# Reading a minibinder's interface with the spore protein Tlp

The starting design is a 71-residue minibinder that lays two helices against a helical surface of Tlp, a small, acid-soluble spore protein from Bacillales.

Target sequence: MAEQHFPKSNNKSNSAASVQSMIENTEKNIREAEISMEFASGEELENLQEKNQRRNKELYVKKKEMQDKVEAEERKNQF

Starting design: MSEKEELLSVIESMIKFLKKDLKFYEELLKKKSSSRRSFRYAERIAKIEAEIKSLEPLKERLQRIIDDENS

Structure prediction before any mutation:
Amino acid sequence: MAEQHFPKSNNKSNSAASVQSMIENTEKNIREAEISMEFASGEELENLQEKNQRRNKELYVKKKEMQDKVEAEERKNQF
Amino acid sequence: MSEKEELLSVIESMIKFLKKDLKFYEELLKKKSSSRRSFRYAERIAKIEAEIKSLEPLKERLQRIIDDENS
Repeated sequence: MAEQHFPKSNNKSNSAASVQSMIENTEKNIREAEISMEFASGEELENLQEKNQRRNKELYVKKKEMQDKVEAEERKNQF
Repeated sequence: MSEKEELLSVIESMIKFLKKDLKFYEELLKKKSSSRRSFRYAERIAKIEAEIKSLEPLKERLQRIIDDENS
């Protein structure tokens, strides 16, 4: 397998505007699912909760990426 | 816009949307939902508050770097 080749994603995922749009859309999806959960039960409720857990993990990963980038910038500016 | 200014913009957006989420869950809590839903909302609020607390210093650290470069 060509695991050493990093497939180039679309440029949209790398720009600040693209990341802001992803965050905004993910947050909207979380809120819409939360509203839907008020009317859901059983398997539907579990599915909505699971989707929101995945969405929250996506946001957490992005937060960690931002933390890593700031730390990298801090190291550059120590001299 | 520099790479650092773009990063700052993303962090500010994250904080902005977390504050929107905080308000959303606080309003859901006011509706006197079932006990199970109220626990979920309170748990989310606590997590959101913790995330804002971690991101605001991160924003300030990056802002300081940018300010130093522009001076």

All structures and binding effects here are computed predictions, not laboratory measurements. Each mutant makes one change to the current lead, the best binder so far, and is compared with it.

## 1. R37->A

Problem: After R37->A in helix 2, does predicted binding go down?

Solution: Yes, it goes down. Arginine rests against target E38 and hydrogen-bonds to its backbone. Alanine hardly reaches that residue and has no side-chain donor, which probably explains the loss.

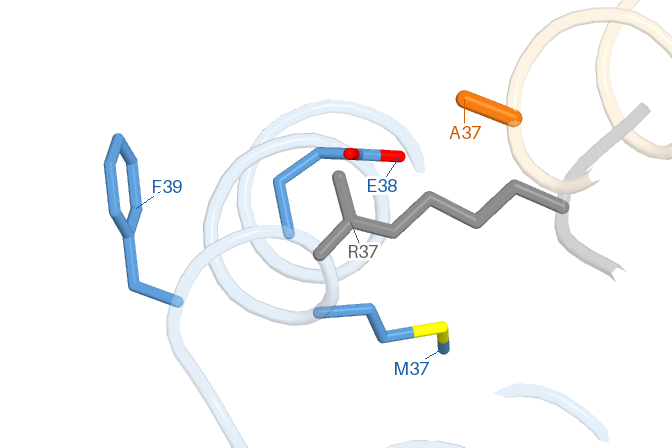
R37->A near target M37, E38 and F39, with the old side chain gray, the new one orange and target residues blue. Dashes in these pictures mark polar contacts in a single prediction; the text goes by what most predictions agree on, which may be fewer bonds.

## 2. L28->V

Problem: Weaker or stronger: the binder with L28->V in helix 1?

Solution: Weaker, by prediction. Leucine only grazes target E34 and E38, and valine makes no lasting contact. The cost may be indirect: valine suits helices less well, and binder L7, M14 and F17 all lose some packing.

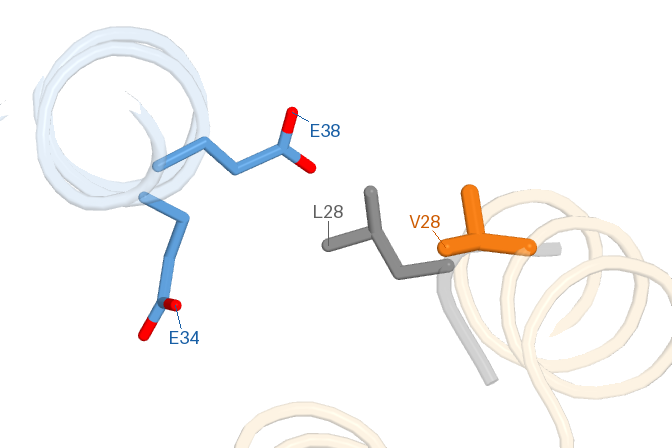
L28->V beside target E34 and E38.

## 3. L28->H

Problem: Quick check on L28->H: gain, loss or wash?

Solution: A predicted loss. Histidine also finds no stable partner, and binder M14 and F17 again lose packing. Both mutants suggest that leucine helps seat helix 1, though its own contacts explain little.

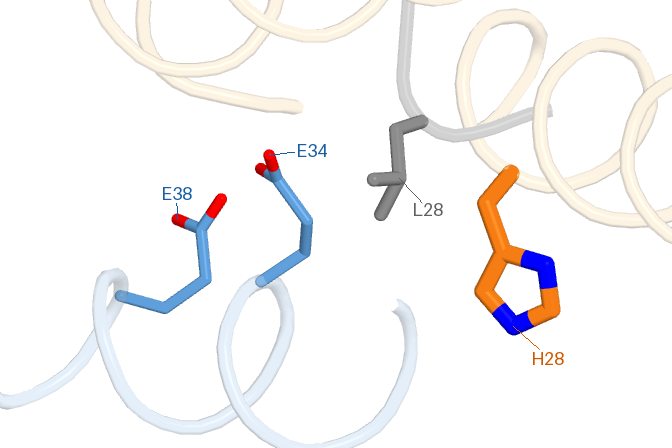
L28->H beside target E34 and E38.

## 4. M14->L

Problem: Does M14->L in helix 1 lower predicted binding?

Solution: No, it rises instead. Methionine lies against target I23 and K63, whereas leucine meets Q20, I23 and E24. The more compact hydrophobic side chain may fit this stretch better, and binder L18 now touches target E27. This mutant becomes the current lead.

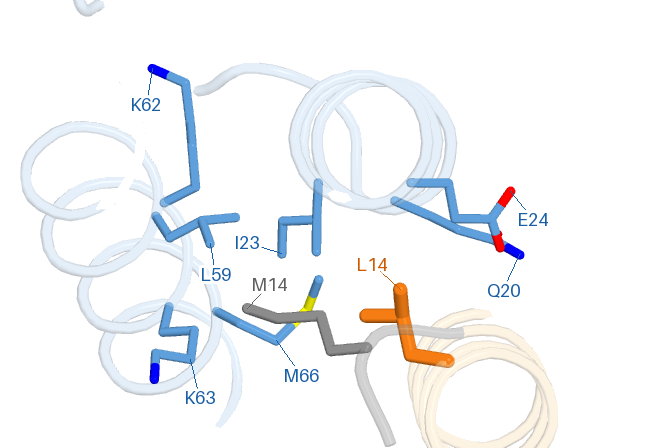
M14->L among target Q20, I23, E24 and K63.

## 5. L58->S

Problem: Is the binder weaker or stronger with L58->S in helix 2?

Solution: Weaker, in the model. Leucine covers target Q67 and V70; serine reaches only V70, with which binder R61 and L62 lose contact. A small polar group is probably poor cover for this hydrophobic spot.

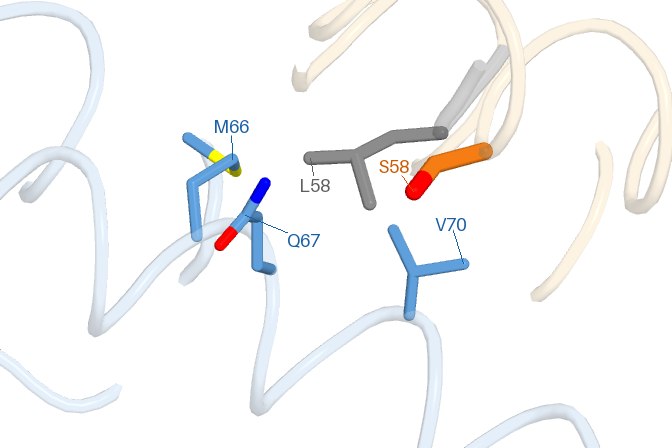
L58->S facing target M66, Q67 and V70.

## 6. Y25->Q

Problem: Y25->Q in helix 1: gain, loss or wash?

Solution: A large predicted loss. Tyrosine lies against target R31 and E34, while glutamine merely brushes R31. The ring likely offers those long side chains a broad surface that flexible glutamine cannot.

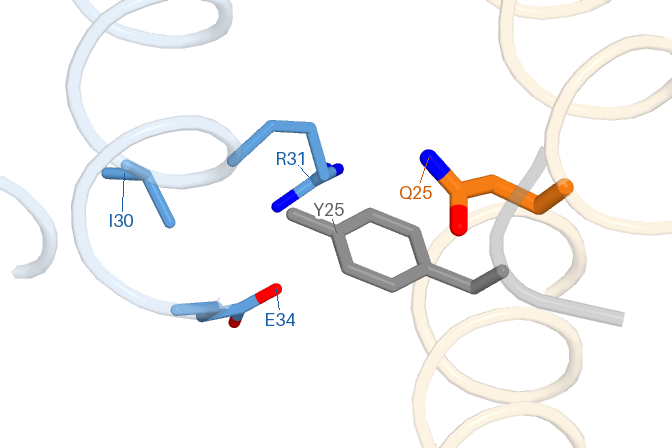
Y25->Q near target I30, R31 and E34.

## 7. F17->H

Problem: After F17->H in helix 1, does computed binding fall?

Solution: Yes, sharply. Phenylalanine spans target E24, E27 and K28, but histidine keeps only E24. These charged residues have nonpolar stems, which seem to favor the larger, more hydrophobic ring.

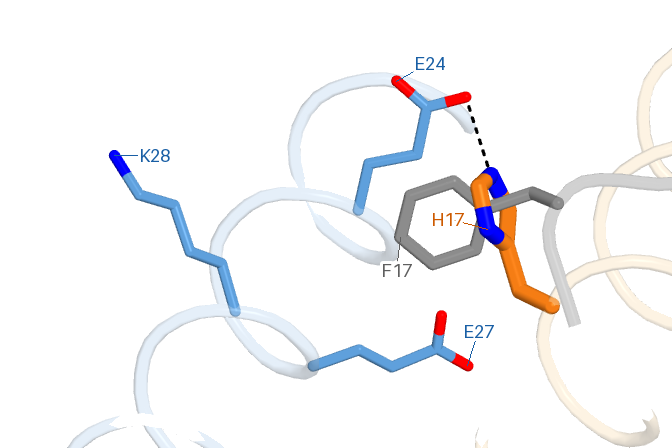
F17->H against target E24, E27 and K28.

## 8. R40->F

Problem: Weaker or stronger: the binder with R40->F in helix 2?

Solution: Predicted to be weaker. Arginine forms a salt bridge with target E34, hydrogen-bonds to its backbone and leans on target M37. Phenylalanine keeps none of this, so bulk apparently cannot replace charge and hydrogen bonding here.

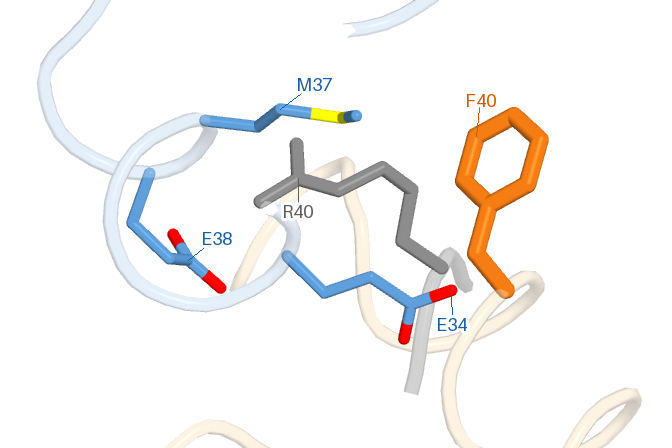
R40->F near target E34, M37 and E38.

## 9. R44->T

Problem: Is R44->T in helix 2 a gain, a loss or a wash?

Solution: A large computed loss. Arginine makes a salt bridge with target E27 and touches target I30. Short, neutral threonine hydrogen-bonds to target E34 instead, seemingly a poor trade, and binder L18 also loses its contact with target E27.

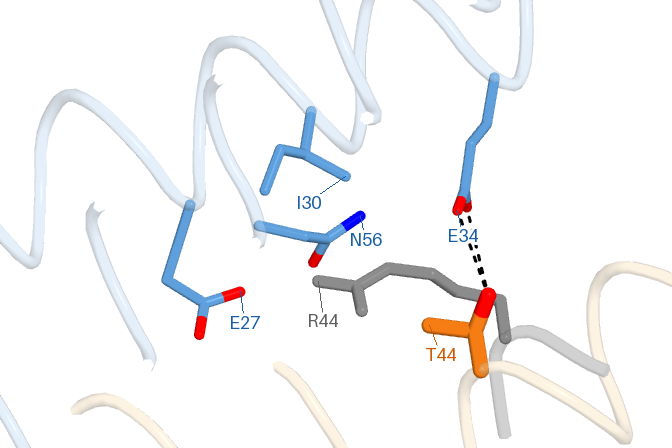
R44->T among target E27, I30, E34 and N56.

## 10. V10->A

Problem: Does predicted binding drop after V10->A in helix 1?

Solution: No, it improves. Alanine keeps valine's contacts with target A16 and Q20 but gives up M66. Binder L7 now reaches target A16 and M66, so less bulk may let the helix settle better. This mutant, which retains M14->L, becomes the current lead.

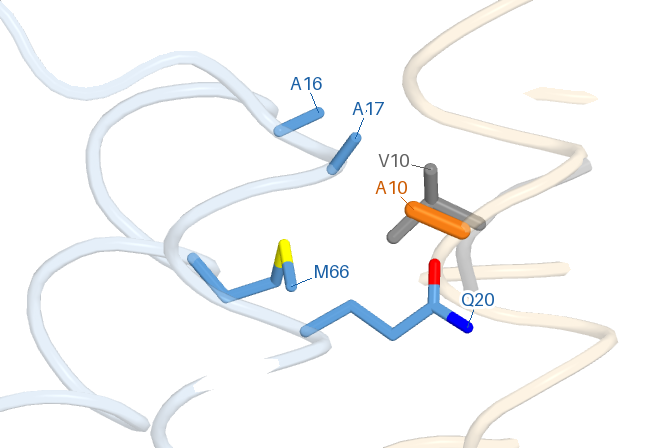
V10->A facing target A16, A17, Q20 and M66.

## 11. I65->V

Problem: Weaker or stronger with I65->V in helix 2?

Solution: Neither; predicted binding is about the same. Both side chains touch target E74 and N77, so isoleucine's extra carbon appears to add little. The current lead keeps I65.

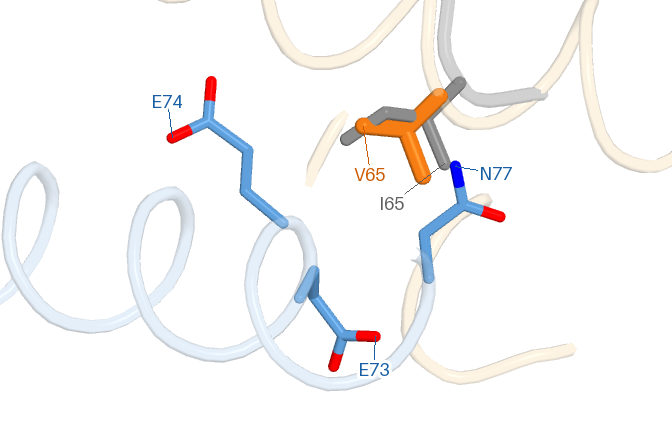
I65->V near target E73, E74 and N77.

## 12. L7->D

Problem: Quick check on L7->D in helix 1: gain, loss or wash?

Solution: A large modelled loss. Leucine nestles among target A16, M66, K69 and V70. Aspartate keeps only A16 and brings negative charge close to target E73. Lost hydrophobic packing and repulsion probably both contribute.

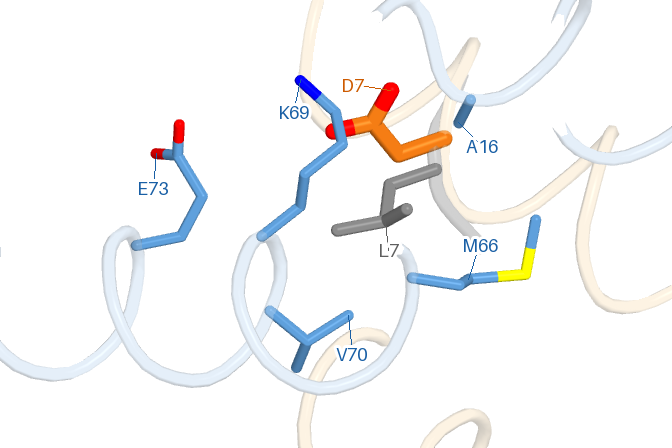
L7->D among target A16, M66, K69, V70 and E73.

## 13. E3->R

Problem: After E3->R in helix 1, is binding expected to go down?

Solution: No, it stays about level. Glutamate sits near the like charge of target E73. Arginine touches that residue but approaches the positive target K76, perhaps exchanging one repulsion for another. The change is not kept.

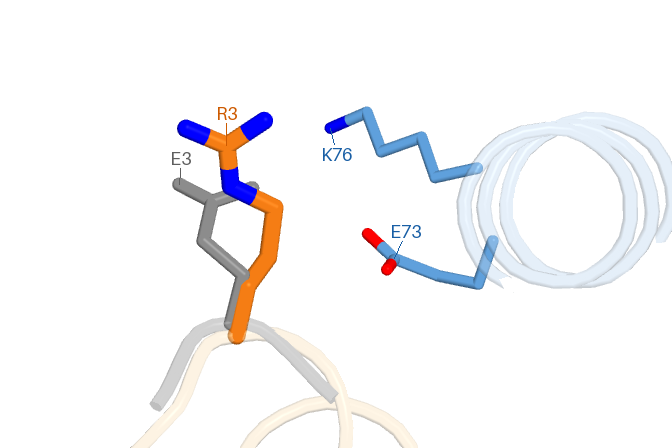
E3->R beside target E73 and K76.

## 14. D21->E

Problem: Weaker or stronger: the binder with D21->E in helix 1?

Solution: Stronger, by prediction. Both acids form a salt bridge with target R31, but only aspartate sits close to the negative target E27. Glutamate's extra reach plausibly preserves the attraction while easing the repulsion. This mutant becomes the current lead.

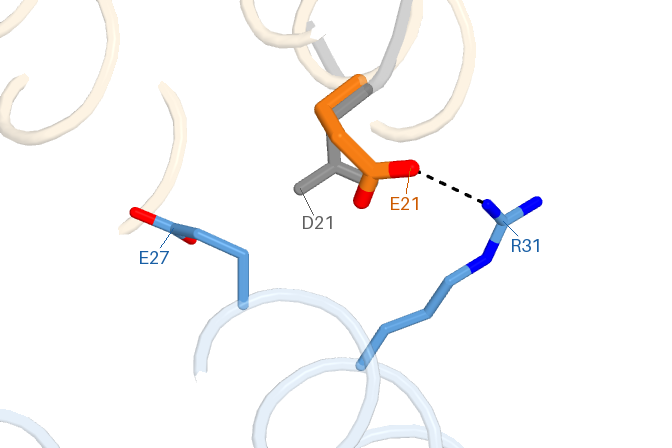
D21->E near target E27 and R31.

## 15. I65->V

Problem: With binder E21 in place, is I65->V a gain, a loss or a wash?

Solution: A predicted wash again. Valine still preserves isoleucine's contacts with target E74 and N77, and the current lead is unchanged.

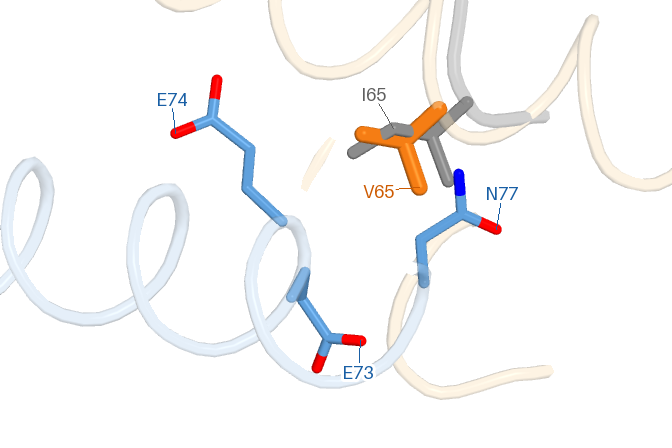
I65->V alongside target E73, E74 and N77.

## 16. K4->S

Problem: Does K4->S in helix 1 reduce computed binding?

Solution: No, it holds roughly steady. Lysine's packing and salt bridge with target E73 give way to a serine hydrogen bond with the same residue, which may compensate. The current lead keeps K4.

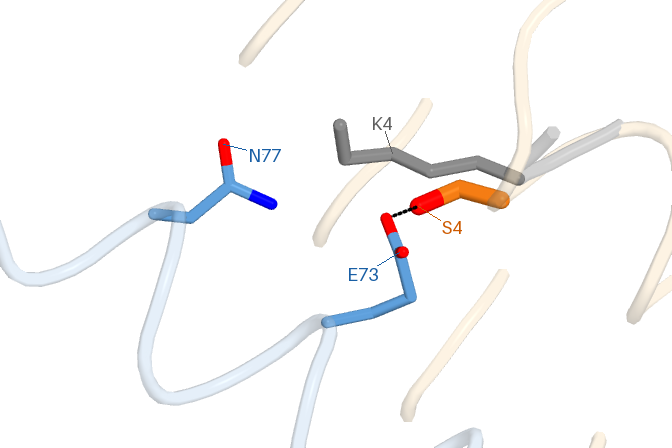
K4->S near target E73 and N77.

## What Tlp wants from a binder

The best design is mutant 14, which combines V10->A, M14->L and D21->E. It is predicted to bind far better than the starting design, and its interface is modelled with confidence.

Final design: MSEKEELLSAIESLIKFLKKELKFYEELLKKKSSSRRSFRYAERIAKIEAEIKSLEPLKERLQRIIDDENS

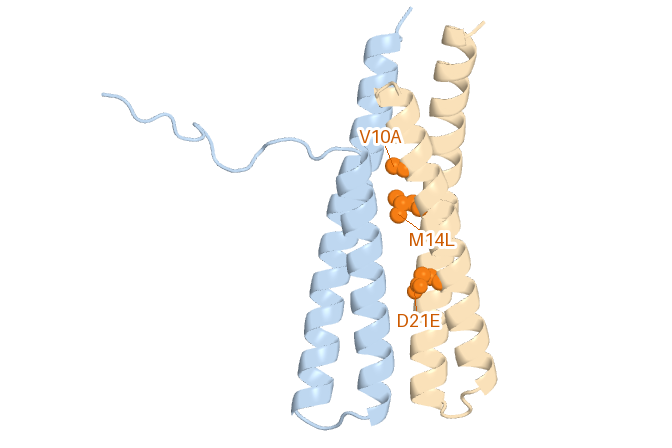
The whole final complex, with the target pale blue, the binder pale orange and the side chains from V10->A, M14->L and D21->E as orange spheres.

The predictions favor hydrophobic cover around target V70, supplied by binder L7 and L58, and aromatic rings on the stems of charged residues: binder F17 across target E24, E27 and K28, and binder Y25 on target R31. Fit seems to matter more than bulk, with alanine preferred at binder position 10, facing target A16 and Q20, and leucine at 14, facing target I23.

They also favor long, well-placed charges: binder R40 with target E34, binder R44 with target E27, and binder E21 with target R31. Binder R37, against target E38, is worth keeping, as is binder L28 despite its slight contact. Binder positions 3, 4 and 65 tolerate the changes tried.

The changes most to avoid, by prediction, are aspartate at binder position 7, smaller polar replacements for the rings at 17 and 25, and a short neutral side chain at 44.